# Tuning a nanobody against a Sphingobium DUF192 protein

The target is a DUF192 domain-containing protein from an unclassified Sphingobium, possibly just one domain of it.

Target sequence: MEVALTERQQEQGLMFRKSLAPEGGMLFPMDPPRTASFWMKNTLIPLDMLFIHTDGSIAFLKANAAPYSREPVSAGIPVAAVLELRGGRAAELGIGEGDHVQWGDCTASAPASPLNFCPG

The binder is a 117-residue nanobody, numbered sequentially rather than by an antibody scheme.

Starting sequence: QVQLQESGGGLVQPGGSLRLSCAASGFTSSSDGFRWYRQAPGEEREFVAFIYSAVGLLNYADSVKGRFTISRDNGKNTLYLQMNSLKPEDTAVYFCVAIRTGSNQSWGQGTQVTVSS

A model of the two together, with the target as the first chain:
């Protein structure tokens, strides 16, 4: 799993990848949270796009986004992150809209970090 | 194939804590998702917690959020469920499950947790 922290990394995303391993994908942290817009430009394989609200819920899931599509994909609200997985992977994992998620170090005193996401 | 064995269950007072372990033998990878489920007598199996190690993605049932913590030991094939502030309604057999690629699942045998005075 890759993390796109810089603007350049987020612009590149998973472009030109011919395949992803089952564990492959990319996390796009938004610090500060923002209304993110993603597309499948130069993206060769289907992806699931999970838009994660600041409260930890998956606000919007675009399953199996079409390769090469230039149609913008957005949750329409500020999000804390976007997670891109291999197309169909969200269904395999049983993850969907309304589920609550977190990652990283979520101890009570953990500082804000793009590597930590501790809603609630 | 992965084999799962739960441990750490037992009898505990309301408000108490337990730490369940799930030892995985055989091959595991970062592509595996892991879940805890529970089942009380006469009830349907209930989702408790989920971890997807590839990104450290976690999810919890509303009934346990804030009280239970799922984790995985890096470099070891062990999944944990830390259960705090236990209530009588947490009484159940707890199962760990490995979710493989292609919708494959491997289940443990379960460990009993009983919350009673």

The site combines a target loop bearing Pro22 and Glu23, a helix bearing Arg89 and Leu93, and strands bearing Leu83, His100 and Gln102. At the start, the binder's CDR1 meets the loop and helix, while CDR2 reaches across to the strands. Every structure and binding outcome here is computed, not measured.

## S31E and L58G

Ser31 in CDR1 rests against target Pro22 and Glu23, its backbone hydrogen-bonded to Arg89. Leu58 in CDR2 pairs backbones with target Gln102. With both swaps, the binder is predicted to bind less readily. No reliable pose emerges, though glutamate may repel target Glu23 and glycine may loosen the pairing. The starting design remains the current lead.

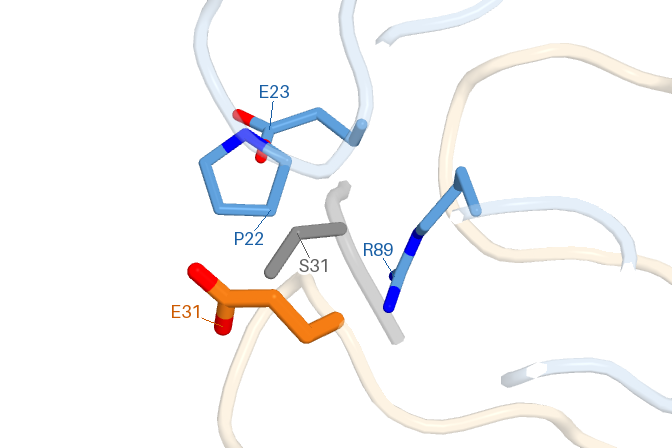
S31E, with the old side chain gray, the new one orange, and target Pro22, Glu23 and Arg89 blue. Throughout, dashed lines are the polar contacts of just the one model drawn; the text follows the consensus of the predictions, so the two can differ.

## S31R and D32S

This mutant puts arginine in Ser31's place beside the target loop and replaces Asp32, which grazes target Arg89. The predicted outcome is a loss of binding, so neither swap stays. The complex is too uncertain to interpret, but a more positive CDR1 could sit poorly beside that target arginine.

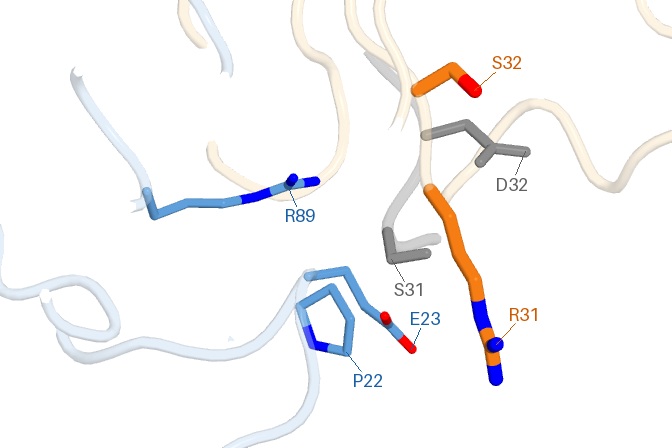
S31R and D32S near target Pro22, Glu23 and Arg89.

## V55L

Val55 in CDR2 lies against target Met1 and Leu83. After V55L, the binder is expected to bind tighter. Leucine keeps those partners and reaches target Trp103, although binder Asn59 stops leaning on target His100. The longer side chain probably fills this hydrophobic patch better, and the mutant becomes the current lead.

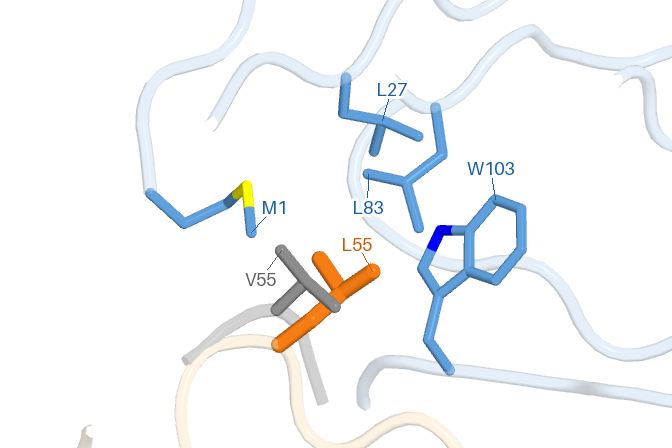
V55L among target Met1, Leu27, Leu83 and Trp103.

## L57I and L58W

Binder Leu57 now touches target Val101 and Trp103, while Leu58 pairs with target Gln102. The double mutant shows improved binding in the prediction, and both swaps carry forward.

The strand pairing changes register. Binder Trp58 pairs backbones with target His100 and lies against it, while binder Gly56 takes over target Gln102. Ile57 settles on target Leu83 and Ile95, Leu55 trades target Trp103 for Leu85, and binder Tyr52 gains a hydrogen bond to target Arg89. CDR2 seems better seated, though neither swap can be credited alone.

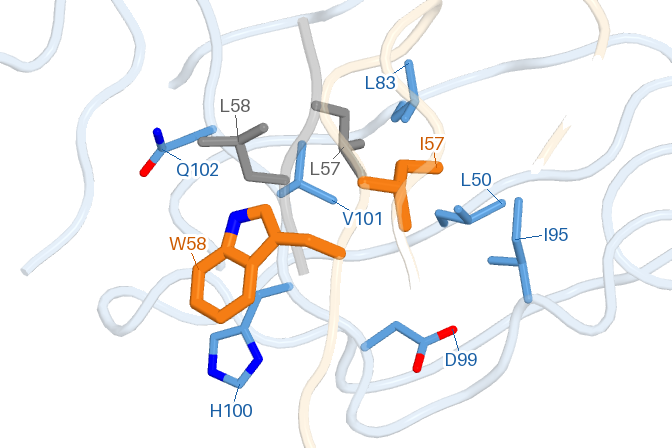
L57I and L58W with target Leu83, Ile95, His100, Val101 and Gln102.

## S53K and I57Y

In CDR2, Ser53 only brushes target Trp103, whereas Ile57 sits on target Leu83 and Ile95. Should the binder carry both swaps, its predicted affinity will fall sharply, so the current lead stands. There is no dependable pose to explain this; tyrosine may be too bulky, or lysine's charge hard to accommodate.

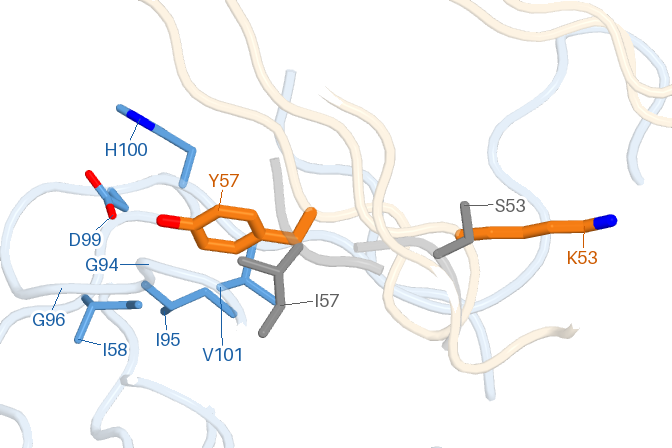
I57Y and S53K, with target residues including Ile95, Asp99, His100 and Val101.

## G33N

Gly33 in CDR1 hardly reaches target Leu93. Given asparagine here, the binder is predicted to bind far less readily. Asn33 hydrogen-bonds to that leucine's backbone, but binder Tyr52 loses its bond to target Pro22, Ala54 leaves target Glu23, and Ile57 leaves target Leu83. Making room for the amide apparently displaces CDR2, and the swap is dropped.

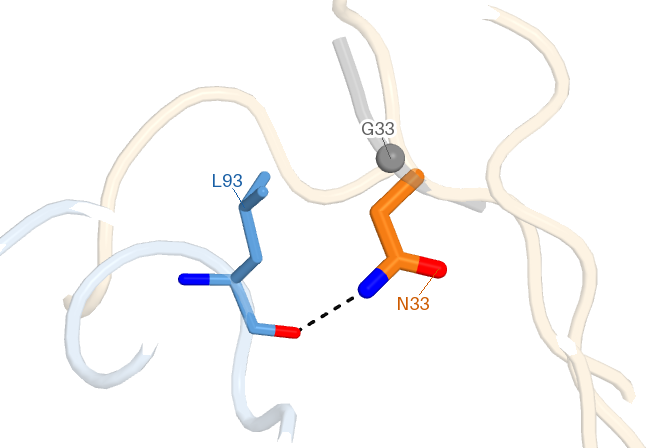
G33N beside target Leu93.

## S31T

In the current lead, Ser31 touches target Pro22 and bonds through its backbone to target Arg89. The computed outcome of S31T is a loss of binding. Threonine gives up both for contact with target Glu23, while binder Tyr52 and Ala54 lose their hold on that loop. The added methyl probably crowds a close fit, and serine stays.

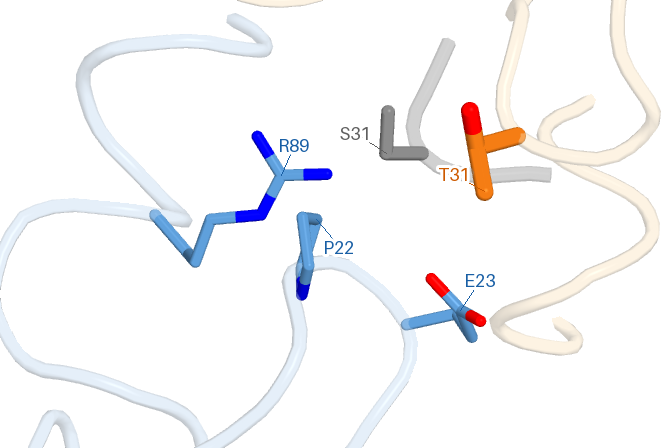
S31T with target Pro22, Glu23 and Arg89.

## S31H

The same serine, next to target Pro22 and Arg89, now becomes histidine. After S31H, the binder is expected to bind much more loosely. His31 keeps the backbone bond but shifts onto target Glu23. Binder Tyr52 and Ala54 again release the loop, and Ile57 leaves target Leu83. Size looks like the shared problem, and the current lead is unchanged.

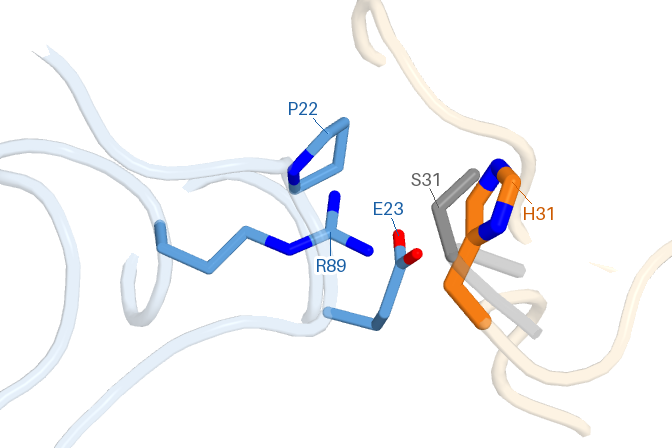
S31H with target Pro22, Glu23 and Arg89.

## F50K and R100W

Phe50 in CDR2 covers target Ile95, and Arg100 in CDR3 skims target Arg89. This mutant shows greatly reduced binding in the prediction and is set aside. Lys50 forms a salt bridge with target Asp99 and bonds to the backbone of target Gly94, while Trp100 finds no lasting partner. Binder Ser31, Tyr52 and Ala54 all lose contacts. The new polar links may not repay those losses, though the swaps' effects cannot be separated.

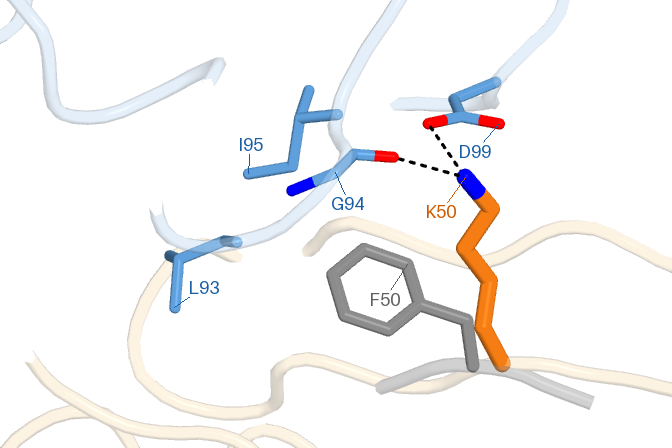
F50K among target Leu93, Gly94, Ile95 and Asp99.

## G56M and W58L

Binder Gly56 and Trp58 pair backbones with target Gln102 and His100, respectively. Should both be replaced, affinity is predicted to fall steeply, so neither swap is kept. The binder cannot be placed with confidence. Changing both residues plausibly unsettles the strand pairing.

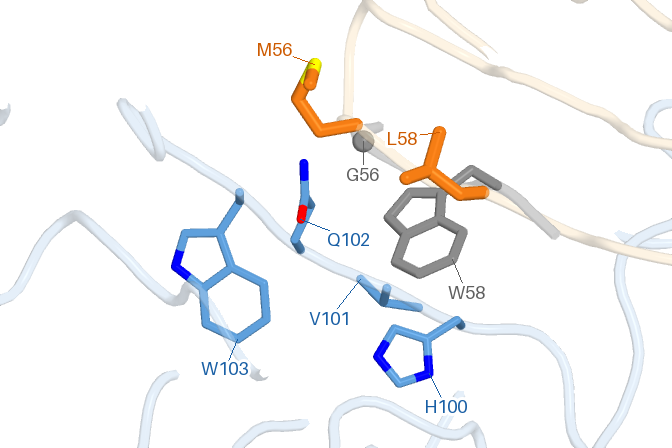
W58L and G56M along target His100, Val101, Gln102 and Trp103.

## S30N and I57M

Ser30 in CDR1 makes glancing contact with target Glu23, and Ile57 rests on target Leu83 and Ile95. With these swaps, the modelled binder engages less readily. Asn30 has no stable contact, Met57 exchanges target Leu83 for Val101, and binder Tyr52 and Ala54 lose their loop contacts. The flexible methionine may seat CDR2 differently, though Asn30 could contribute. The current lead holds.

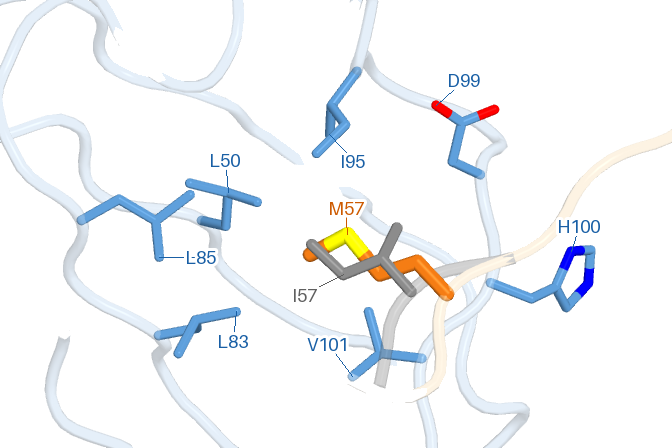
I57M with target Leu83, Leu85, Ile95 and Val101.

## G33A and I99R

Both binder positions face target Leu93: Gly33 just reaches it, while Ile99 in CDR3 presses against it. The predicted outcome is a gain in binding, making this the current lead.

Ala33 now nestles against the leucine. Arg99 retains that contact, lies along target Glu92 and hydrogen-bonds to the backbones of target Ala91 and Glu92. Elsewhere, binder Phe50 gains target Asp99 and Ile57 loses target Leu83. A methyl may fit where asparagine did not, and arginine suits the exposed carbonyls at a helix end, but either swap could drive the gain.

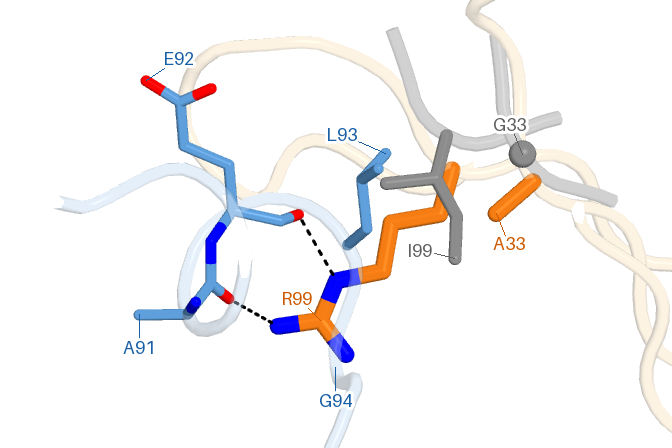
I99R and G33A around target Ala91, Glu92, Leu93 and Gly94.

## A54M and W58L

In CDR2, Ala54 touches target Glu23, and Trp58 lies against target His100. After these swaps, the binder is expected to bind far more loosely, and both are discarded. No convincing pose appears. Methionine might crowd the loop, while leucine offers less surface than tryptophan.

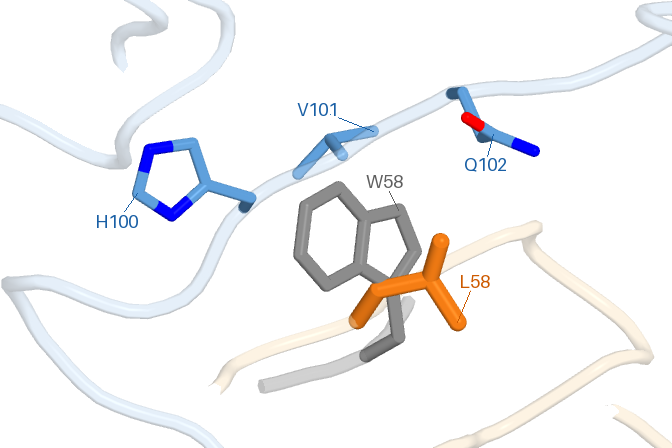
W58L beside target His100, Val101 and Gln102.

## F50K and S103Y

Binder Phe50 now contacts target Ile95 and Asp99, while Ser103 in CDR3 has no regular partner. The mutant shows much weaker computed binding and is not retained. Lys50 repeats its salt bridge and hydrogen bond, Tyr103 meets target Ala91, and binder Ile57 adds target Asp99 and Val101. Both lysine mutants fare badly with different companions, which suggests that losing the ring over target Ile95 is costly.

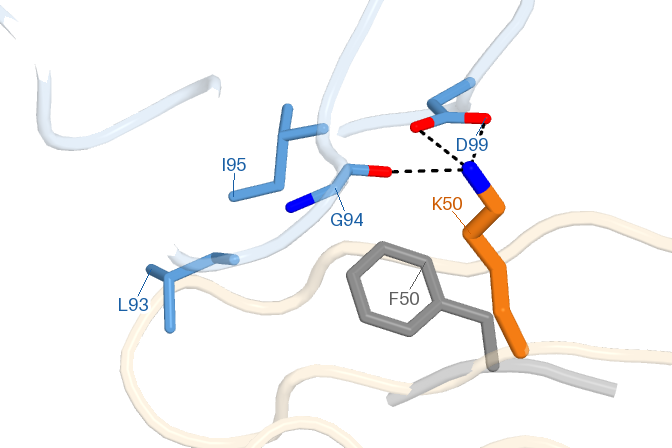
F50K with target Leu93, Gly94, Ile95 and Asp99.

## F50P and L55P

Prolines replace binder Phe50, over target Ile95 and Asp99, and binder Leu55, against target Met1 and Leu85. Should the binder carry both, its modelled affinity will drop heavily, so the current lead stays. The pose is unresolved, but proline shrinks both hydrophobic side chains and could distort the CDR2 backbone.

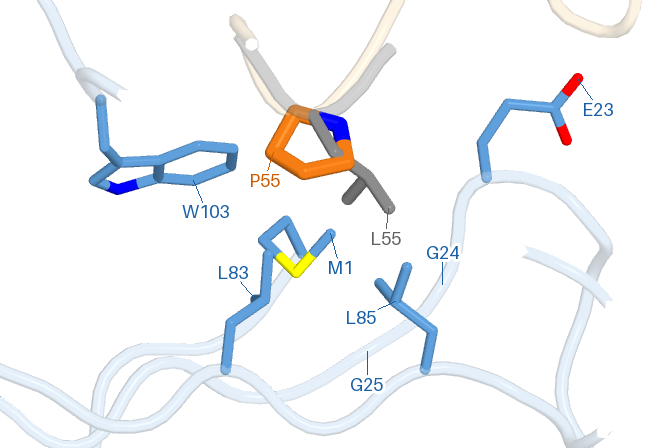
L55P with target residues including Met1, Leu83, Leu85 and Trp103.

## W58L and G102P

Binder Trp58 pairs with target His100, and Gly102 in CDR3 lightly touches target Glu92. So altered, the binder is predicted to bind far less readily, and the pair is dropped. Pro102 rests on that glutamate, but Leu58 loses the backbone pairing and moves to target Gln102. Binder Ala33 and Phe50 also shed contacts. Every mutant restoring Leu58 has done badly, suggesting that tryptophan helps hold the register, though none tests it alone.

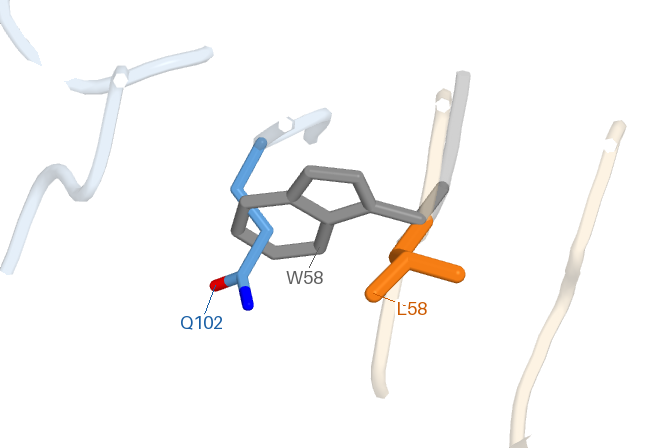
W58L near target Gln102, with the old binder laid onto the new pose.

## T101N

Thr101 in CDR3 sits at the fringe of target Arg89 and Glu92. The outcome of T101N is a predicted gain in binding, and the swap joins the current lead. Asn101 makes fuller contact with target Glu92, perhaps because its polar side chain reaches slightly farther.

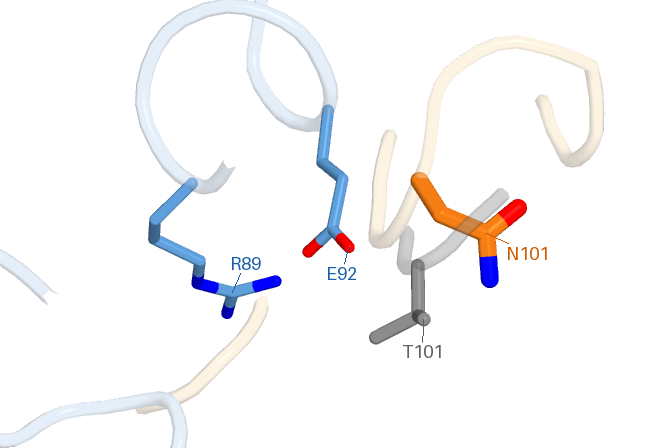
T101N beside target Arg89 and Glu92.

## R100Y and G102P

In the current lead, Arg100's backbone hydrogen-bonds to target Arg89, and Gly102 pairs backbones with target Glu92. This mutant shows improved binding in the prediction, and both swaps stay.

Tyr100 keeps the backbone bond and lies against target Pro22 and Arg89. Pro102 trades its position's hydrogen bond for packing against target Glu92, and binder Leu55 and Ile57 regain target Leu83. Tyrosine may relieve repulsion between arginines while proline stiffens CDR3, but their shares are unknown.

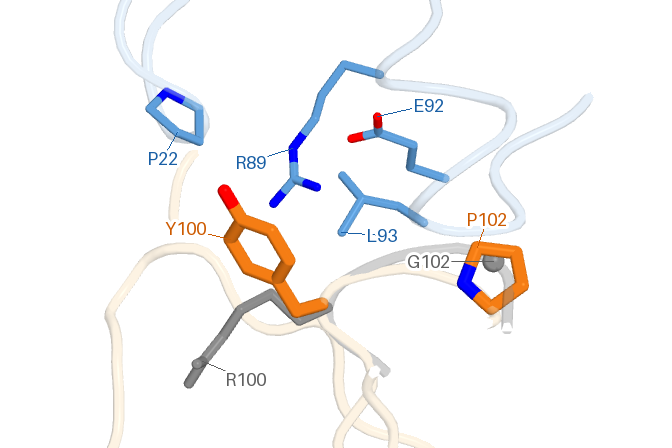
R100Y and G102P with target Pro22, Arg89, Glu92 and Leu93.

## What this target wants from a binder

The best design carries G33A, V55L, L57I, L58W, I99R, R100Y, T101N and G102P. It is predicted to bind far better than the start, with a confidently modelled interface.

Final sequence: QVQLQESGGGLVQPGGSLRLSCAASGFTSSSDAFRWYRQAPGEEREFVAFIYSALGIWNYADSVKGRFTISRDNGKNTLYLQMNSLKPEDTAVYFCVARYNPSNQSWGQGTQVTVSS

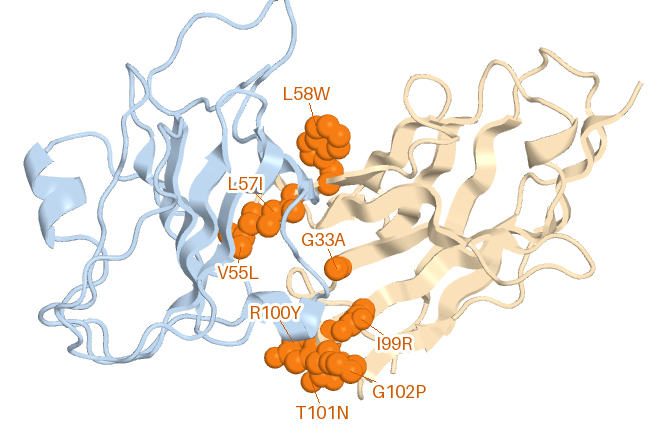
The final complex, with the target pale blue, the binder pale orange, and side chains that differ from the start as orange spheres.

The predictions favor a hydrophobic CDR2, with Phe50, Leu55 and Ile57 covering the patch formed by target Met1, Leu83, Leu85 and Ile95. Alongside, binder Gly56 and Trp58 pair with the target strand at Gln102 and His100.

Near the target loop and helix, they favor small binder residues: Ser31, Ala33 and Ala54. Binder Arg35 and Tyr52, never varied, supply hydrogen bonds to the target backbone. In CDR3, the preferred set is arginine at 99 for the helix end, tyrosine at 100 against target Pro22 and Arg89, and Asn101 and Pro102 against target Glu92. Several of these preferences rest on paired swaps.

The predictions disfavor enlarging binder Ser31 or putting asparagine at 33. With less certainty, they also argue against lysine at 50, prolines in CDR2, tyrosine or methionine at 57, and a return to leucine at 58. A new hydrogen bond or salt bridge appears to be a poor trade when the binder loses its hold on target Pro22 and Glu23.